Mutating a minibinder against an autophagy-related protein

The starting design was an 89-residue minibinder with two strands joined by an aspartate-rich loop, followed by two helices. It had no reliably predicted way of sitting on its target, an autophagy-related protein from Heterotrichida.

Target sequence: MSKSEIKEFKEKTPIEERKAKAAQMLQDNTDKFPIVLLRSKTCKYSLPAHKFIIDGNMTVGGFICAVRKYLWLKPTEGLYLYLQDTLPMLNVKLSDLYRTYSDPDGFLYMVYTNQEDKGF

Starting binder sequence: QPVITFRPDDDDDDDDGGYFVIQNNKSPEEQIETAYDFFLMMIRYYRRKYSRLLKSSSSDTEDIIDAFLKIKRNYRRKFIKKVKKILKQ

Predicted complex (target, then binder):
Amino acid sequence: MSKSEIKEFKEKTPIEERKAKAAQMLQDNTDKFPIVLLRSKTCKYSLPAHKFIIDGNMTVGGFICAVRKYLWLKPTEGLYLYLQDTLPMLNVKLSDLYRTYSDPDGFLYMVYTNQEDKGF
Amino acid sequence: QPVITFRPDDDDDDDDGGYFVIQNNKSPEEQIETAYDFFLMMIRYYRRKYSRLLKSSSSDTEDIIDAFLKIKRNYRRKFIKKVKKILKQ
């Protein structure tokens, strides 16, 4: 499911272009990590862009909180971030995820949705 | 309280090259500016989306325009509410 959204994004943008952008973001933002956060096909919310540069000491929970505030979500509205088709633990640092799971193009890829269980 | 700001790419008209920066400790004035930038970005995003729908369907023109106007009103209301909350803190 998350692999479908990531595959479609990568098909739109050649890898050399993706590498160049990640390198630019890293050069312009020391001690931060570039993330591509893509919308799940079933998600009811839309971000107007998908690239983030984030302090590596921020946790998954902190990132979710920032996105919730940016989207102006009500307390009753859900937001879930998927990595490798799983929900990472909220207390994990984004720098640790980047080190382990970053793509060869230099981005960490995640998918957001309002639903914990995605349709097939 | 972290806030998200957007850094545009000067050469990218649809902002695919731009990216969000997450920051802390913004002043109320900066928070209002950030809220306004988000409002404008959402309007631009939906304007592009509905523009494409209008090009692909001639039979639903009024319904498509009405849907866009409802979304625009919704984000305007949310922006106003957000500004009022910032001014009260």

All structures and outcomes here came from computer prediction, and none was measured in an experiment. Each candidate was made from, and compared with, the best design so far, called the reference. Mutations always refer to the binder.

The first candidate, Q1→S/K78→N, was predicted to be advantageous and became the reference. The binder now took up a defined position, with S1, at the start of the first strand, grazing target K69. N78, in the second helix, had no stable partner on the target. Such sparse contacts did not explain the gain, and neither mutation could be credited alone.

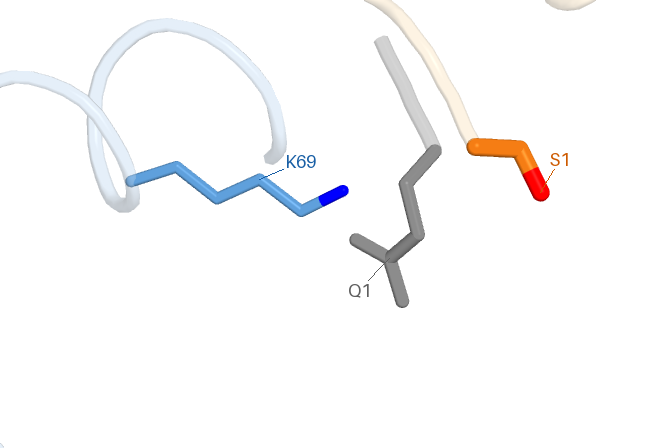
Q1→S beside target K69, with the old side chain in gray, the new one in orange and the target in blue. Here and below, any dashes link polar atoms that lie close in one sampled model; a bond that most other predictions lack is treated as absent in the text.

Y19→E, in the second strand, was predicted to be severely damaging. The tyrosine had rested against target M25, K51 and I53 and made a hydrogen bond to target N29. With glutamate, the binder could no longer be placed reliably. A small charged side chain covers less nonpolar surface than an aromatic ring, and this reference probably depended on that cover.

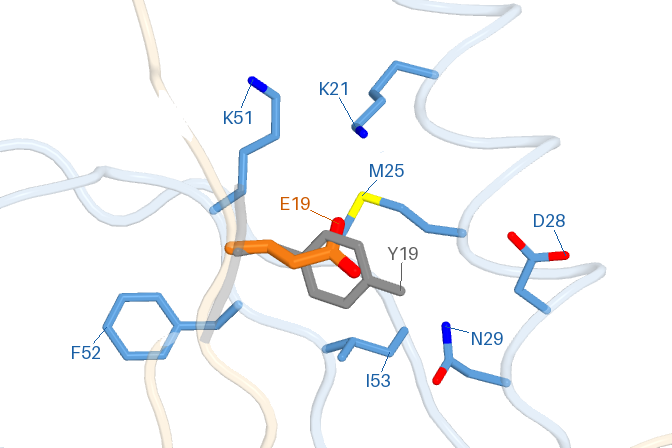
Y19→E among target K21, M25, N29, K51 and I53.

I22→V, farther along that strand, was predicted to be tolerated, with essentially no change, so the reference kept isoleucine. Valine preserved the backbone hydrogen bonds to target I53 and D55 and the packing against target F52, I54 and M58, but no longer reached F63 or A66. Elsewhere, binder D16 gained a hydrogen bond to the backbone of target K51, while binder F6 left target A49. The intact strand pairing may have cushioned the loss of a methyl group.

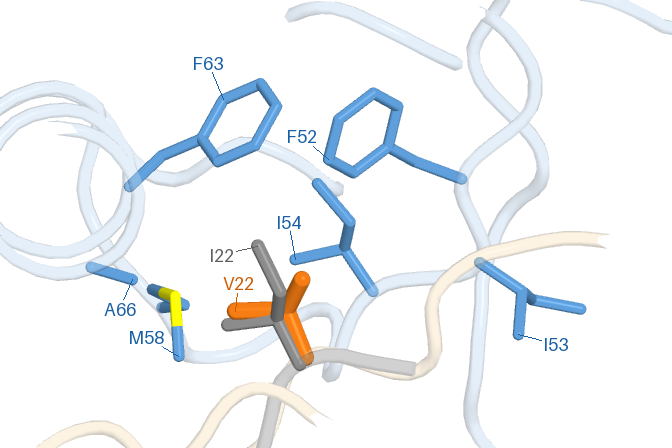
I22→V near target F52, I53, I54, M58, F63 and A66.

The combination P2→I/Y19→E/N24→R/Q31→D was predicted to be advantageous, and all four mutations were carried forward. E19 kept the tyrosine's contacts with target M25, K51 and I53, and traded the hydrogen bond to N29 for a salt bridge with target K21. Where P2 had lain against target M58, G62, C65 and A66, I2 only brushed target K69. R24 gave up the asparagine's hydrogen bonds to target D55 and N57, and binder position 31 stayed out of the interface.

The whole binder also shifted. Its I4 gained target A66 and V67, and its loop rearranged, with D14 losing a salt bridge to target K51. Y19→E had thus been harmful alone yet belonged to a favorable set, perhaps because the new placement suited it better.

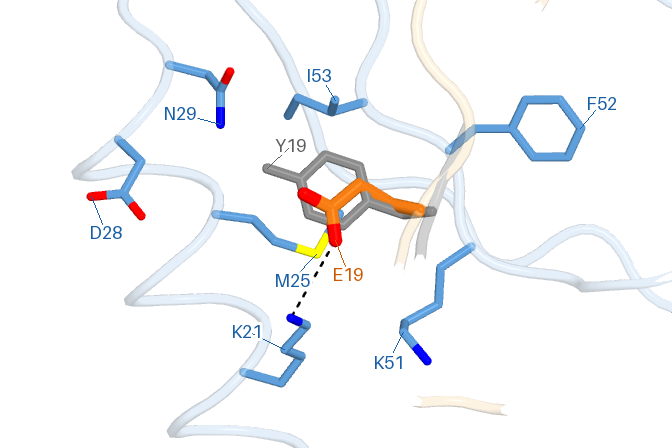
Y19→E with target K21, M25, K51, F52 and I53 around it.

For K82→Q, in the second helix, the predicted effect was strongly damaging. The lysine had leaned on target W72, and without it no dependable placement emerged. Lysine can lay its long hydrocarbon stem along a tryptophan ring and offer a positive charge to the ring's face. The shorter, neutral glutamine may have been a poor substitute in both respects.

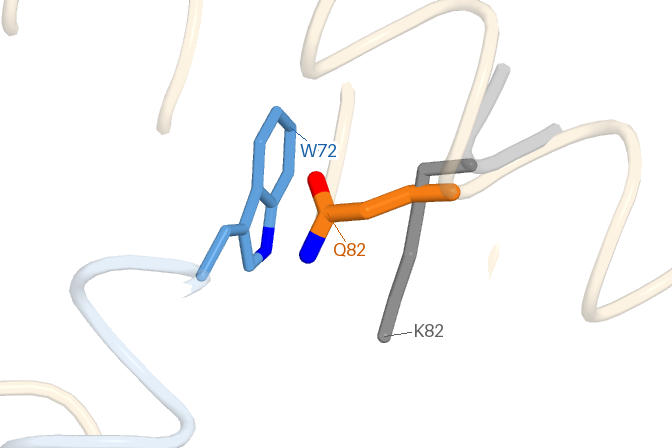
K82→Q beside target W72, with the variant overlaid on the earlier design's pose.

F38→V/M42→N, both in the first helix, was predicted to be damaging. F38 had spanned target Y70, L71 and W72, whereas valine reached only Y70. M42 had sat against target P48, while asparagine made only glancing contact with P48 and Y70. Both changes reduced nonpolar packing, and this candidate could not show which was responsible.

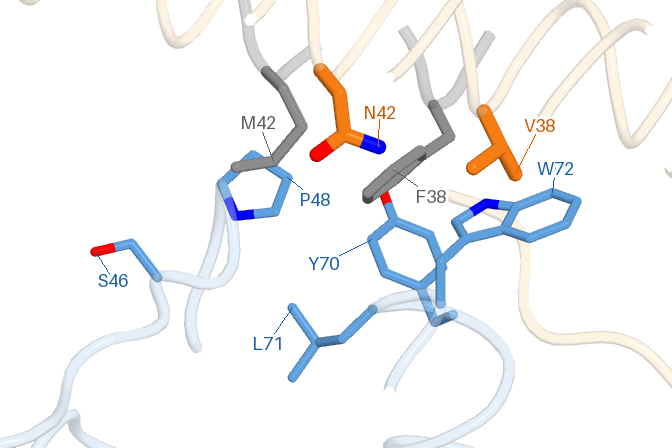
F38→V/M42→N facing target S46, P48, Y70, L71 and W72.

Next came I4→V/D9→Q/A35→L/F79→L, which was predicted to be severely damaging. In the reference, I4 had nestled among target F52, A66, V67 and Y70, and D9 had formed a salt bridge with target K21. F79 had pressed against target W72, which A35 just skimmed. The candidate had no well-defined position. A smaller side chain at the hydrophobic patch, a lost charge pair or altered packing around the tryptophan could each have contributed.

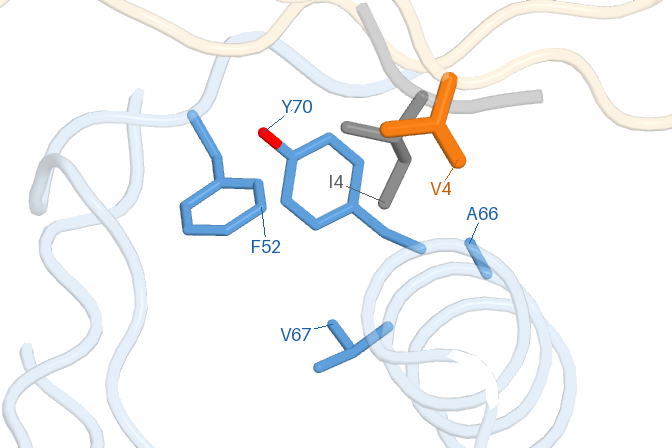
I4→V amid target F52, A66, V67 and Y70.

I4→L, alone in the first strand, was predicted to be advantageous and entered the reference. Leucine met the same target residues as isoleucine, F52, A66, V67 and Y70, while binder E19 picked up contact with target F52. The two side chains are the same size, but leucine branches one carbon farther from the backbone. That shape probably fitted this hydrophobic patch better.

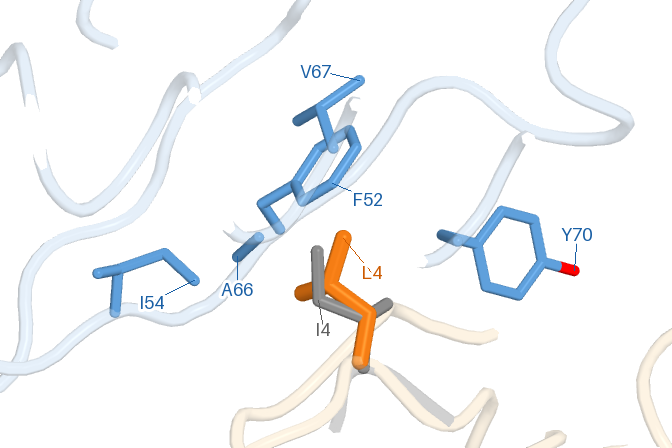
I4→L amid target F52, I54, A66, V67 and Y70.

F20→D/F79→W/K82→E was predicted to be highly damaging. F20, in the second strand, had contacted target P48, A49, F52 and Y70, while its backbone formed hydrogen bonds with that of target K51 and I53. Aspartate would put a charge into largely nonpolar surroundings, a plausible reason why the binder lost its defined placement. However, the other two mutations altered residues next to target W72, including the already sensitive K82, so the cause remained open.

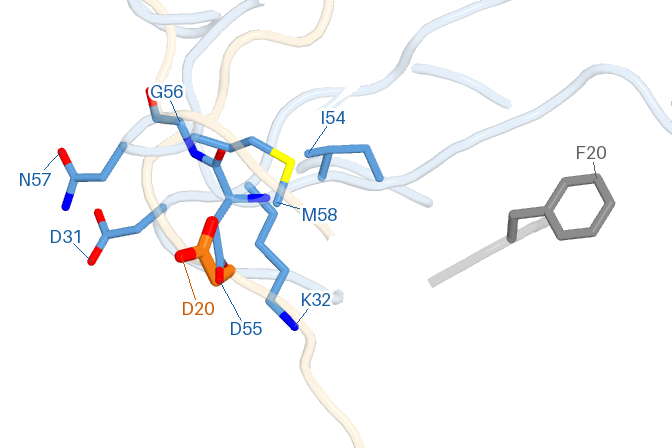
F20→D overlaid on the earlier design's pose, with target D31, K32 and I54 through M58 drawn.

The prediction for I22→V/M41→A/R47→A/F79→H was that it would be strongly damaging. Alanine at 41 lost the methionine's contact with target P48, H79 lost a faint contact with target W72, and position 47 had no lasting partner before or after. V22 still lay against target I54 and M58, adding F63 and a backbone hydrogen bond to I53. The binder shifted, separating its F38 from target L71 and its Y45 from target S46. A loosened first helix may have been part of the cost.

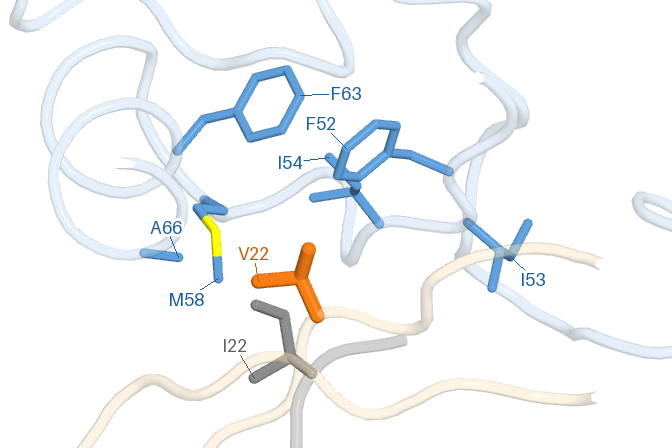
I22→V alongside target F52, I53, I54, M58, F63 and A66.

L4→I/K82→F was predicted to be severely damaging. It undid the favorable leucine at target F52, A66, V67 and Y70 and replaced the lysine beside target W72, leaving no trustworthy binding arrangement. Because isoleucine had supported a defined placement earlier, suspicion fell on K82→F, although that mutation was not tested alone.

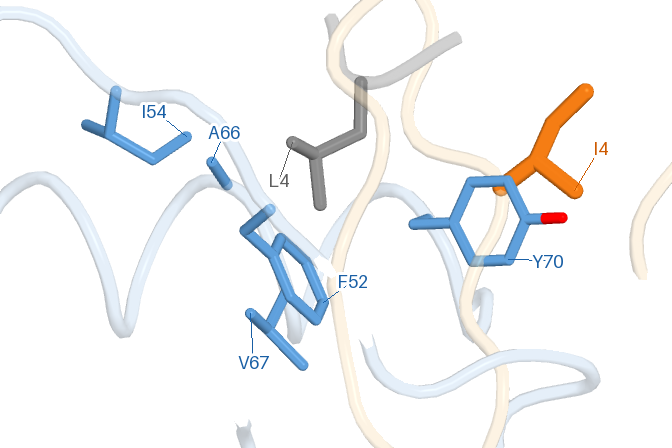
L4→I overlaid on the earlier design's pose, near target F52, I54, A66, V67 and Y70.

Together, L4→V/Y45→T/F79→M were predicted to be highly damaging. L4 had occupied the patch around target F52 and V67, Y45 had covered target S46 and P48, and F79 had lightly touched target W72. After mutation, the binder's position was uncertain. Shrinking the side chains at both 4 and 45 plausibly weakened two separate parts of the interface at once.

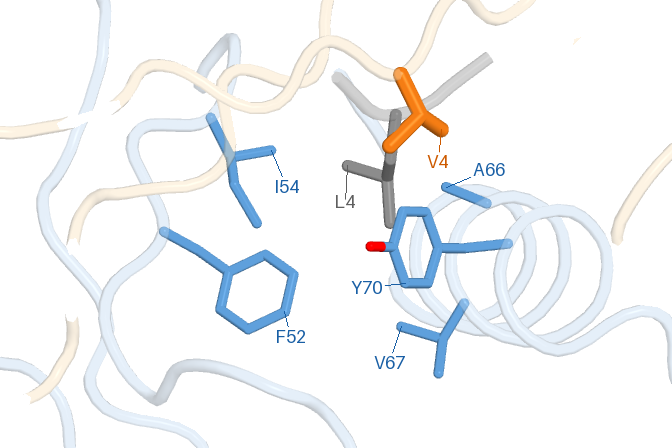
L4→V among target F52, I54, A66, V67 and Y70.

I22→V, tried alone on the current reference, was predicted to be strongly damaging. Valine touched target I54 and M58 just as isoleucine had, but binder E19 lost target F52 and binder Y45 lost target S46. The local contacts did not explain so large a drop. Since the same mutation had been tolerated before the binder shifted, the newer arrangement may have relied more on isoleucine's bulk.

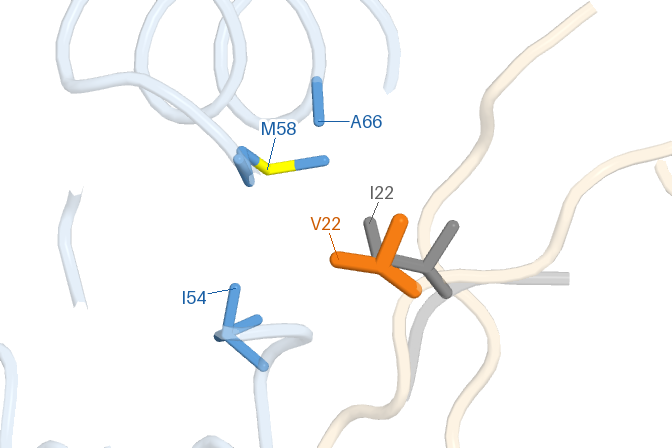
I22→V next to target I54, M58 and A66.

G17→L/E19→W/F38→V was predicted to be advantageous, and this candidate became the reference. W19 gave up the salt bridge to target K21 and the contact with F52, and spread over target Q24, M25, K51 and I53. A broad ring suits a surface made of methionine, isoleucine and the stem of a lysine. L17, in the loop, had no stable target contact, though neighboring D16 gained a salt bridge with target K51.

In the first helix, V38 met target Y70 and W72, where F38 had met Y70 and L71. Binder Y75 and F79 now also closed against W72. The smaller residue at 38 may have made room for the second helix to approach that tryptophan, but this candidate alone could not divide the credit.

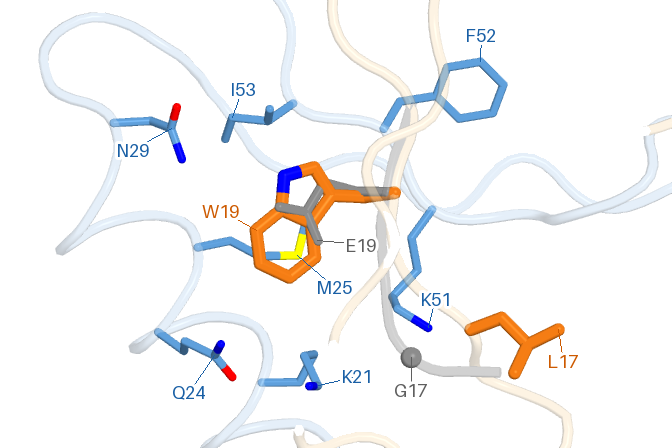
G17→L/E19→W near target K21, Q24, M25, K51 and I53.

V38→F/K82→Q was predicted to be severely damaging. Phenylalanine added target L71 to the contacts with Y70 and W72, and Q82 settled against W72, which the lysine had by now only brushed. Binder Y75, however, lost its hold on that tryptophan. Fuller contact at the mutated positions evidently did not make a better interface overall.

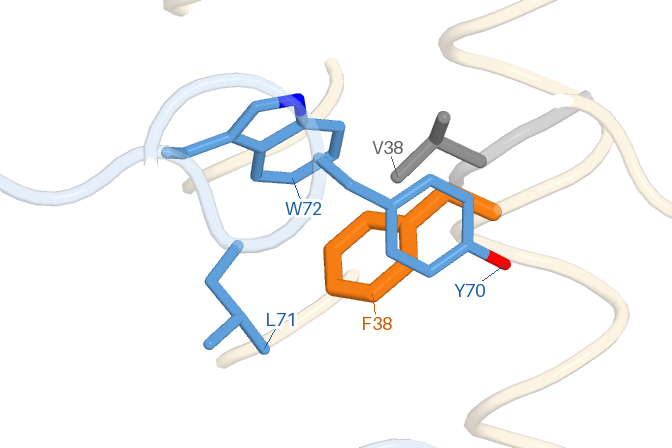
V38→F beside target Y70, L71 and W72.

On its own, V38→F was predicted to be strongly damaging, so K82→Q was not needed to produce a large loss. The ring again reached target Y70, L71 and W72, while both binder Y75 and F79 parted from W72. This isolated the value of valine in this reference and supported the idea that phenylalanine crowded out the second helix. It also suggested that the earlier loss with F38→V/M42→N came from the asparagine or from that design's different context.

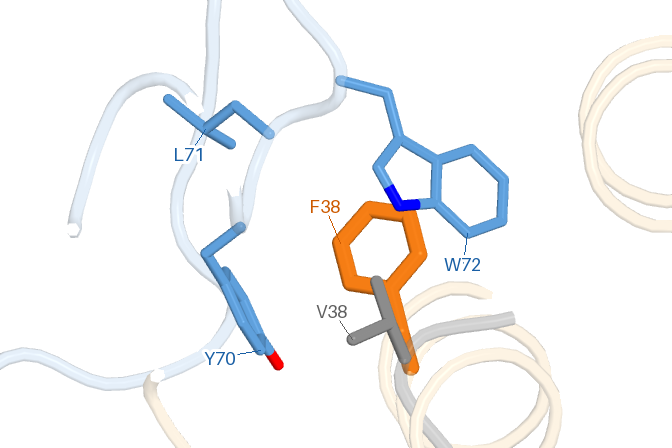
V38→F with target Y70, L71 and W72 drawn nearby.

K81→A, in the second helix, was predicted to be tolerated, making no appreciable difference, and was not kept. Neither lysine nor alanine had a persistent target contact, consistent with a position outside the interface.

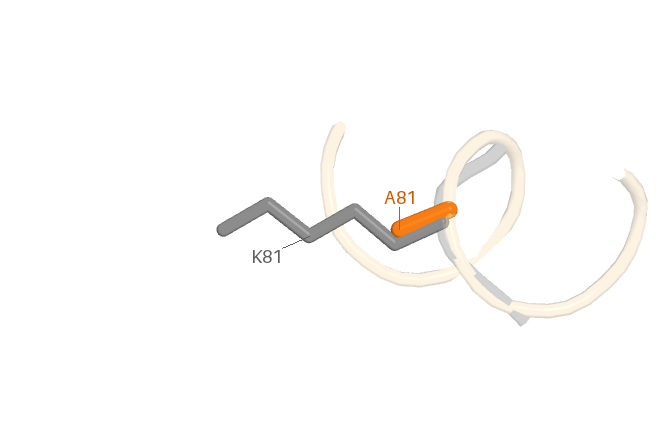
K81→A, with no target residue close enough to be drawn.

The best design overall was therefore the reference established by G17→L/E19→W/F38→V. It differed from the start by Q1→S/P2→I/I4→L/G17→L/Y19→W/N24→R/Q31→D/F38→V/K78→N and was predicted to be far better, with a confidently modelled interface.

Final binder sequence: SIVLTFRPDDDDDDDDLGWFVIQRNKSPEEDIETAYDVFLMMIRYYRRKYSRLLKSSSSDTEDIIDAFLKIKRNYRRNFIKKVKKILKQ

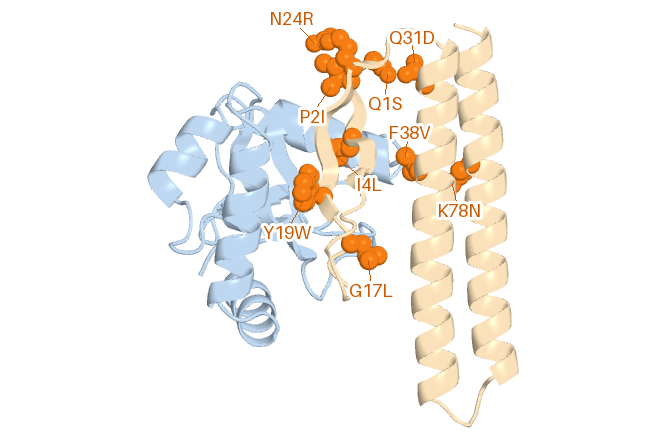
The whole final complex, with the target in pale blue, the binder in pale orange and side chains that differ from the start as orange spheres.

Against this target, the predictions favored a binder strand paired with the backbone of target K51 and I53 and lined with large nonpolar side chains. In the best design these were W19 over target M25 and I53, F20 among target P48, F52 and Y70, V21 on target I53, and I22 against target I54 and M58. On the other strand, leucine was preferred to isoleucine at position 4, facing target F52, A66, V67 and Y70. The acidic loop residues D9 and D16 complemented target K21 and K51.

From the helices, the predictions favored covering target P48 with M41, M42 and Y45, and keeping a small hydrophobic residue at 38 so that Y75, N78 and F79 could gather around target W72. They argued against phenylalanine at 38 once that cluster had formed, against valine at 22 after the binder had shifted, and against replacing K82. Valine at 4, a charge at 20 and smaller residues at 41, 42 or 45 also looked worth avoiding, though each was seen only alongside other mutations.